# Substitutions in a minibinder against a zeta toxin domain-containing protein

The target was a zeta toxin domain-containing protein from unclassified Gammaproteobacteria, possibly a single domain of it.

Target sequence: MAKFDSYKIGVNSELLQLESFYENRVLATFFAQQATRTLDIASRLLDPPIFNSSEFIEAVRYFVTKNRMPKVRIIVHDPPTIVKLGHRLVDLAGDLSSLIEIRKAGHEHKYYSECLLVADDMAFLHRLNGERSEATANFNDRRQSKYYLDEFNKMWDASVTDPNLRRINL

Starting binder sequence: DDEDEDEELTVEDWEFLAEEVDISPLMIVKFLRKELKKSSDIEKIAKKFVKSLEKKMDDKKKAEIKKAKKKLIKVVKKYARVLKSQ

A model of the two together, with the target as the first chain:
């Protein structure tokens, strides 16, 4: 049974409690399927059980191909490890570099240990401890989403490019 | 175990971590980076990781880890091989 199949970004104002990486993957996928403008992700290793899942990757591909001006911004902490483990979102970003950008967290945020996904400035999925699966989410909370996005933007502005994430084009 | 060695993490491994044991790759990587500084014995390190989880988790989660112990050790060994090759 699809747990959140009746929920829509910008409609359902309910604080959701998630207790597993599976639930996180399902909800993140719904956000990517429903978003129309932006997806902003902060995750130290880009959480392969969530963000390297086939359904999430395809939802992001759909998001960036169906919308007029889509943007995905991703902050990670350990690009060499992510690349070595293999991550299809890194591959997709290399293919679609004007639409999907991955950056490395700057020194000011090297100890950031949370996981965050914000969709369309309206919906969020947040884990206070990235080593655990317990998360809160809301499909429609502009005030809380703005709070998270303001923190994300500080990290983004301090973030840097990383050679391990770079694709060489000729 | 050498003839069964798979250096690539697969979709099934991600599904296993998310659905069967609910274990974070971040937790695995942090543990392995610490332990690989001390030793190159991947098998021993992976078993040590699973033991440390059993000590930390509540009874319900501990039982799930115990059921999936062999597969979890295999996945952790795959992580260890990737990290060692850096």
């Amino acid at each position: 049974m699809a747990k959140f199949d009746s929920y829509k970004i910008g409609v359902n104002s309910e604080l959701l409690q998630l207790e597993s990486f599976y639930e996180n993957r399902v909800l993140a996928t719904f956000f990517a399927q429903q978003a129309t403008r932006t997806l902003d992700i902060a995750s130290r290793l880009l959480d392969p059980p969530i963000f390297n899942s086939s359904e999430f990757i395809e939802a992001v591909r759909y998001f960036v191909t169906k919308n007029r001006m889509p943007k995905v911004r991703i902050i990670v902490h350990d690009p060499p490890t992510i690349v070595k483990l293999g991550h299809r979102l890194v591959d997709l970003a290399g293919d679609l570099s004007s639409l999907i950008e991955i950056r490395k967290a700057g020194h000011e945020h090297k100890y950031y240990s949370e996981c965050l996904l914000v969709a369309d400035d309206m919906a969020f999925l947040h884990r206070l401890n990235g080593e655990r699966s317990e998360a809160t989410a809301n499909f429609n909370d502009r005030r809380q989403s703005k709070y998270y996005l303001d923190e994300f933007n500080k990290m983004w502005d301090a973030s840097v490019t990383d050679p391990n994430l770079r694709r060489i084009n000729l | 175990d050498d003839e069964d060695e798979d250096e690539e993490l697969t979709v099934e491994d991600w599904e296993f971590l998310a659905e069967e044991v609910d274990i974070s790759p971040l937790m695995i990587v942090k543990f392995l980076r610490k332990e690989l500084k001390k030793s190159s014995d991947i098998e021993k390190i992976a078993k040590k990781f699973v033991k440390s989880l059993e000590k930390k988790m509540d009874d319900k989660k501990k039982a799930e880890i115990k059921k999936a112990k062999k597969k979890l050790i295999k996945v952790v060994k795959k992580y260890a091989r990737v990290l060692k090759s850096q």

Nothing was tested at the bench: all structures and effects on binding are model predictions.

## 1. L26E and R33K

With L26E and R33K in the binder's second helix, computed binding went up. E26 kept the leucine's packing against target R44, L45, G130 and E131, although its carboxylate lay near the like-charged target D47. K33 retained the salt bridge to target D78 but lost the arginine's hydrogen bond to T81. These contacts did not explain the gain. Both substitutions entered the baseline, the best design so far.

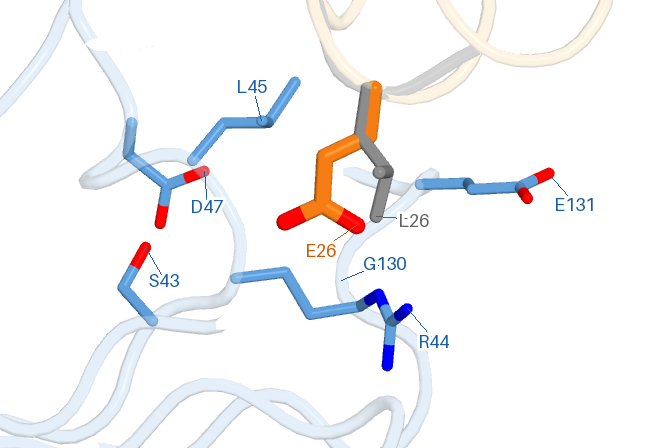
L26E beside target R44, L45, D47, G130 and E131, with the old side chain gray, the new one orange and target residues blue. Dashes in these pictures mark polar contacts in a single prediction; the text follows the consensus of the predictions, so the two can differ.

## 2. S24E and E26D

The variant carrying S24E and E26D ranked far worse. E24, in the loop before the second helix, still touched target F21 and E131 but brought another negative charge near D47. The shorter D26 kept only its packing on target L45 and sat close to the acidic E131. Charge repulsion and lost packing probably outweighed the hydrogen bonds gained elsewhere, and the baseline stayed.

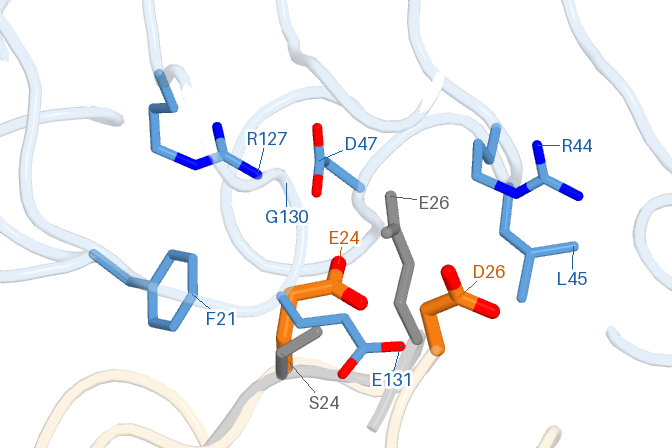
S24E and E26D with target F21, R44, L45, D47, G130 and E131.

## 3. L9N and V11A

Together, L9N and V11A were predicted to be neutral. Binder L9, in the opening loop, had packed against target L85, whereas asparagine found no stable partner. V11 had only grazed target S54 and R88, and alanine just brushed R88. Both positions seemed peripheral, and neither substitution was kept.

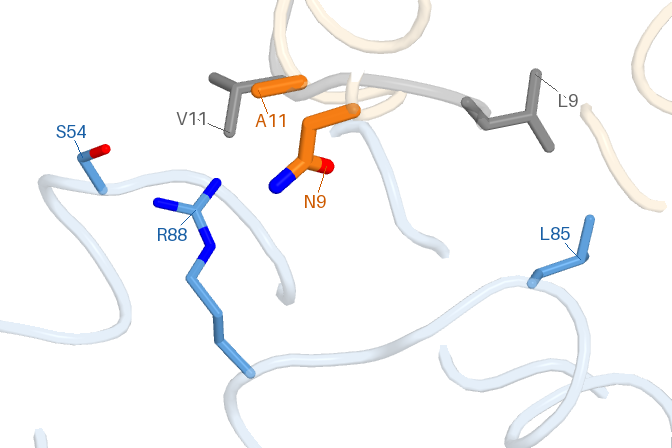
L9N and V11A with target S54, L85 and R88.

## 4. W14Y and E15D

W14Y and E15D, in the first helix, were predicted to be beneficial. Tryptophan had covered target P48 and P49, while tyrosine touched only P48. E15 had hardly engaged target R25, but the shorter aspartate formed a salt bridge with it. Binder K33 also gained a hydrogen bond to target T81. The new charge pair was a plausible source of the gain, though it was not tested alone. This variant became the baseline.

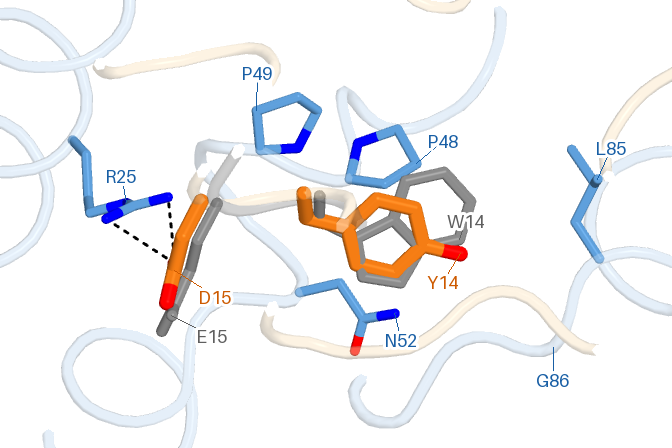
W14Y and E15D with target R25, P48, P49 and N52.

## 5. Y14F and L83R

Computed binding fell sharply with Y14F and L83R. F14 stayed against target P48 and added N52. In the fourth helix, L83 had made a backbone hydrogen bond to target K84, but arginine lost it and merely skirted D78 and T81. Binder K33 lost its links to those same residues, suggesting that the arginine disturbed this patch. The pair was discarded.

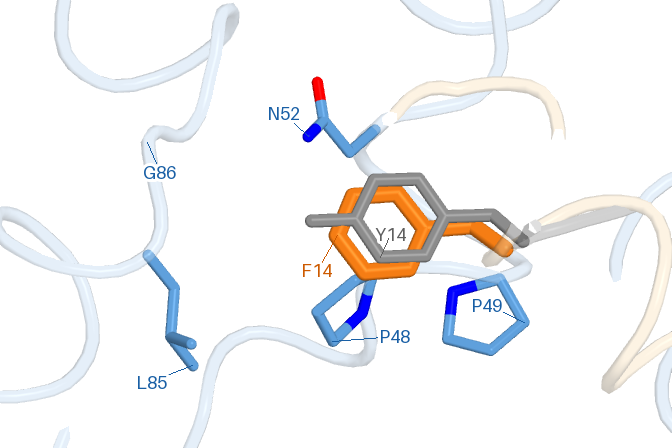
Y14F with target P48, P49 and N52.

## 6. E19D and D22P

Introducing E19D and D22P gave a design that ranked worse. Binder E19, in the first helix, had packed on target Y22 and formed a salt bridge with R25. Aspartate lost the bridge and scarcely reached Y22. Binder D22, in the following loop, had rested on target S20 and F21, hydrogen bonding to S133 and the F21 backbone. Proline has no polar side chain and made only glancing contacts. Either loss could have mattered, and the baseline was unchanged.

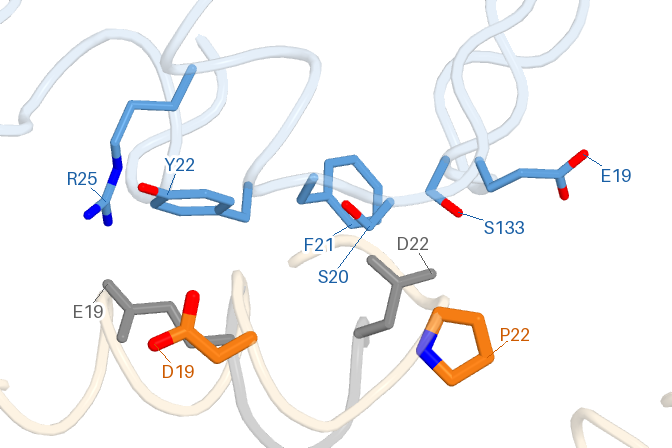
E19D and D22P with target S20, F21, Y22, R25 and S133.

## 7. S24Y and K30H

S24Y with K30H was predicted to be strongly deleterious. Y24 extended the serine's contacts to target G130 and D47, hydrogen bonding to the latter, and binder E26 gained a salt bridge with target R44. However, H30, in the second helix, lost the lysine's salt bridge to target E131, as might be expected of a shorter, mostly uncharged residue. That loss or the bulk at position 24 may have cancelled the gains. Neither substitution was retained.

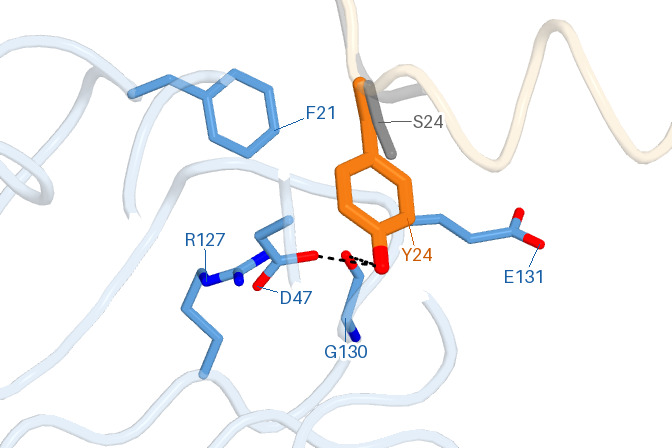
S24Y with target F21, D47, G130 and E131.

## 8. D15A and S24T

After D15A and S24T, computed binding went down. Alanine could not maintain the salt bridge to target R25. T24 kept the serine's packing, added target R132 and hydrogen bonded to the E131 backbone, while binder D22 lost its packing on target F21. The result was consistent with a useful charge at position 15, although the threonine may also have carried a cost. The baseline stood.

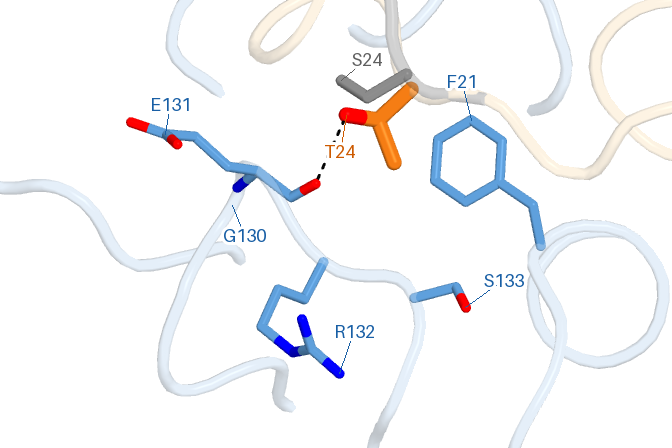
S24T with target F21, E131, R132 and S133.

## 9. S24I and E26R

Combining S24I with E26R ranked far worse. I24 added contact with target D47, setting a hydrophobic group against a carboxylate. R26 reached target S113 and hydrogen bonded to its backbone, but traded the like charge near D47 for one near R44. With both acidic and basic neighbours, this site apparently offered no easy gain from reversing the charge. The variant was dropped.

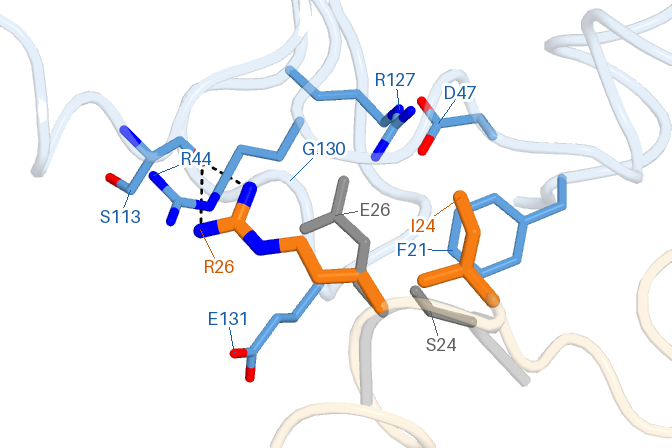
S24I and E26R with target F21, R44, D47, S113 and E131.

## 10. A18V and L83S

A large drop in computed binding followed A18V and L83S. A18, in the first helix, had touched only target F21. Valine also met Y22, R25 and P49, while neighbouring binder E19 lost its packing on Y22, perhaps through crowding. S83 lacked the leucine's backbone hydrogen bond to target K84. As with arginine, the new side chain may have shifted the fourth helix. The baseline was kept.

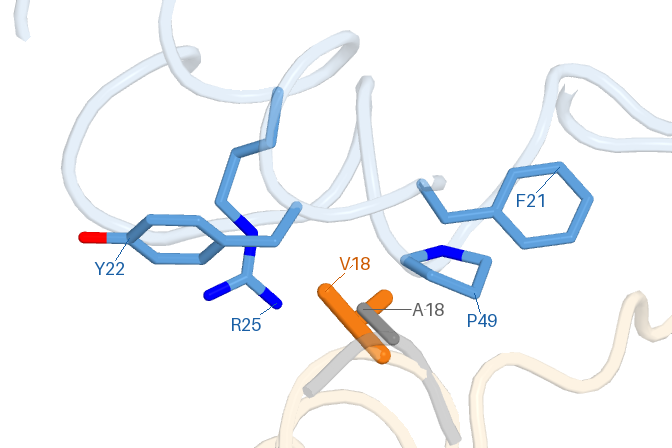
A18V with target F21, Y22, R25 and P49.

## 11. E19D and V29I

E19D paired with V29I was predicted to be deleterious. This time binder D19 held the salt bridge to target R25, but again lacked the packing on Y22. I29, in the second helix, lay against target L45 just as valine had. Both D19 variants had fared worse, hinting that the glutamate's length mattered. Neither substitution was carried forward.

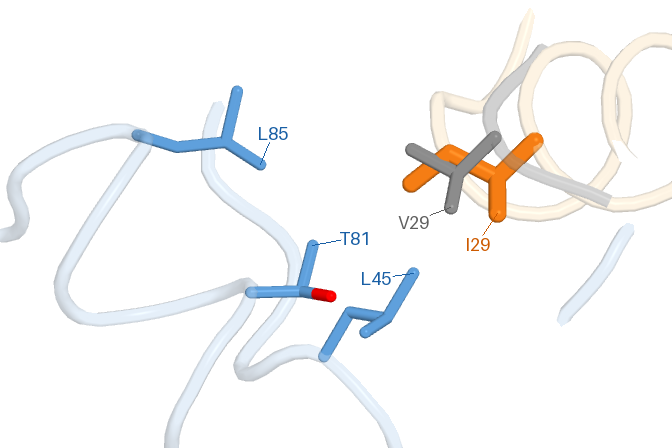
V29I with target L45, T81 and L85.

## 12. K30R and K33R

K30R and K33R left computed binding essentially unchanged. R30 preserved the salt bridge with target E131 and added packing against it. R33 reproduced the lysine's salt bridge to target D78 and hydrogen bond to T81. Either long, positive side chain seemed to suit these acidic partners, and the baseline kept its lysines.

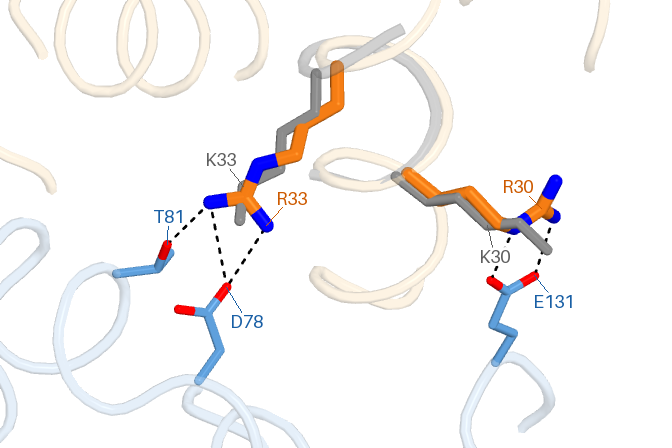
K30R and K33R with target D78, T81 and E131.

## 13. A18L and D22E

The A18L and D22E variant ranked worse. Binder E22 reproduced the aspartate's packing and hydrogen bonds. L18, like valine before it, spread from target F21 onto Y22, R25 and P49, and binder E19 lost its salt bridge to R25. Crowding at position 18 was again a reasonable, unproven explanation. The pair was set aside.

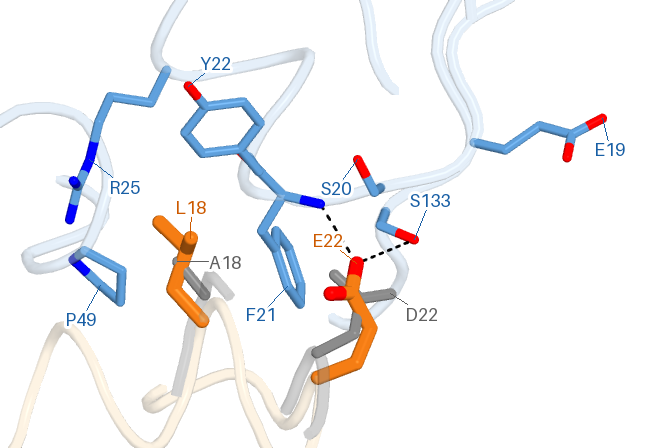
A18L and D22E with target S20, F21, Y22, R25, P49 and S133.

## 14. Y14F and A18S

Computed binding declined with Y14F and A18S. F14 still packed on target P48, and S18 on target F21, so the contacts gave no explanation. One possibility was that a polar serine suited the aromatic F21 less well than alanine did. The baseline remained as it was.

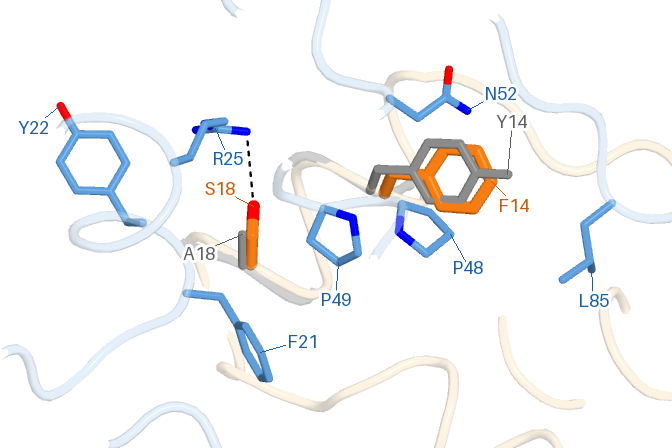
Y14F and A18S with target F21, Y22, P48 and P49.

## 15. Y14V and P25S

With Y14V and P25S, the design ranked better. Tyrosine had touched only target P48, whereas the smaller valine packed against P48, P49, N52 and S53. Binder S25, at the start of the second helix, lay on target L45 and P48, where proline had met P48 and P49. The opening loop also made new contacts, with binder E8 on target L85 and G86, and L9 on P48. Smaller side chains may have allowed a closer fit, though the two effects could not be separated. Both substitutions were kept.

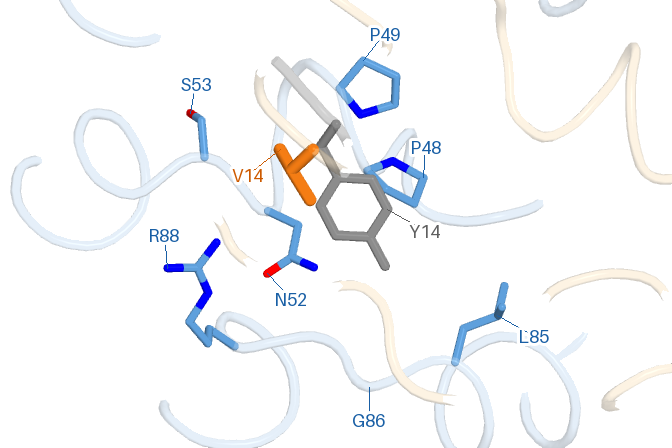
Y14V with target P48, P49, N52 and S53.

## The final design

The best design carried W14V, E15D, P25S, L26E and R33K. It ranked far better than the start, and its interface was predicted with confidence.

Final binder sequence: DDEDEDEELTVEDVDFLAEEVDISSEMIVKFLKKELKKSSDIEKIAKKFVKSLEKKMDDKKKAEIKKAKKKLIKVVKKYARVLKSQ

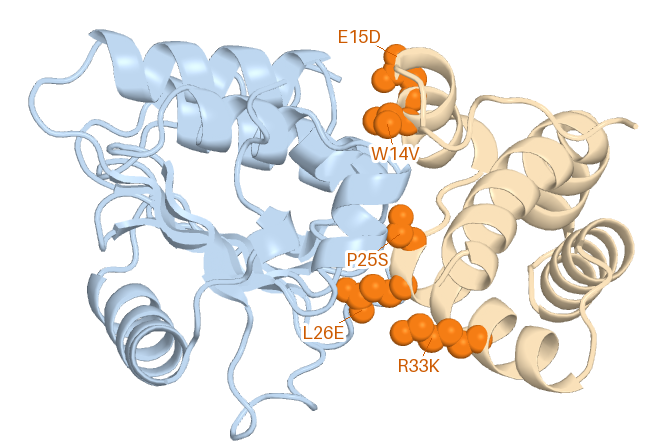
The final complex, with the target pale blue, the binder pale orange and side chains that differ from the start as orange spheres.

## What this target wants from a binder

Because substitutions came in pairs, these preferences are inferences. The predictions favored acidic residues facing target R25 (binder D15 and E19) and lysine or arginine at binder positions 30 and 33, facing target E131 and D78. They also favored keeping binder D22, hydrogen bonded to target F21 and S133, and E26, packed along target R44, L45 and G130.

Between these polar anchors, the favored side chains were compact: binder V14 and S25 around target P48, A18 and S24 against F21, and V29 on L45. In the fourth helix, binder Y79 and V82 supplied hydrophobic packing against target L85, although neither was varied.

The predictions argued against enlarging binder position 24 or replacing A18 or L83. Variants that shortened E19, put aspartate or arginine at 26, or removed the charge at 15, 22 or 30 also ranked worse. Extra contacts alone were a poor guide, since larger side chains often touched more of the target while computed binding went down.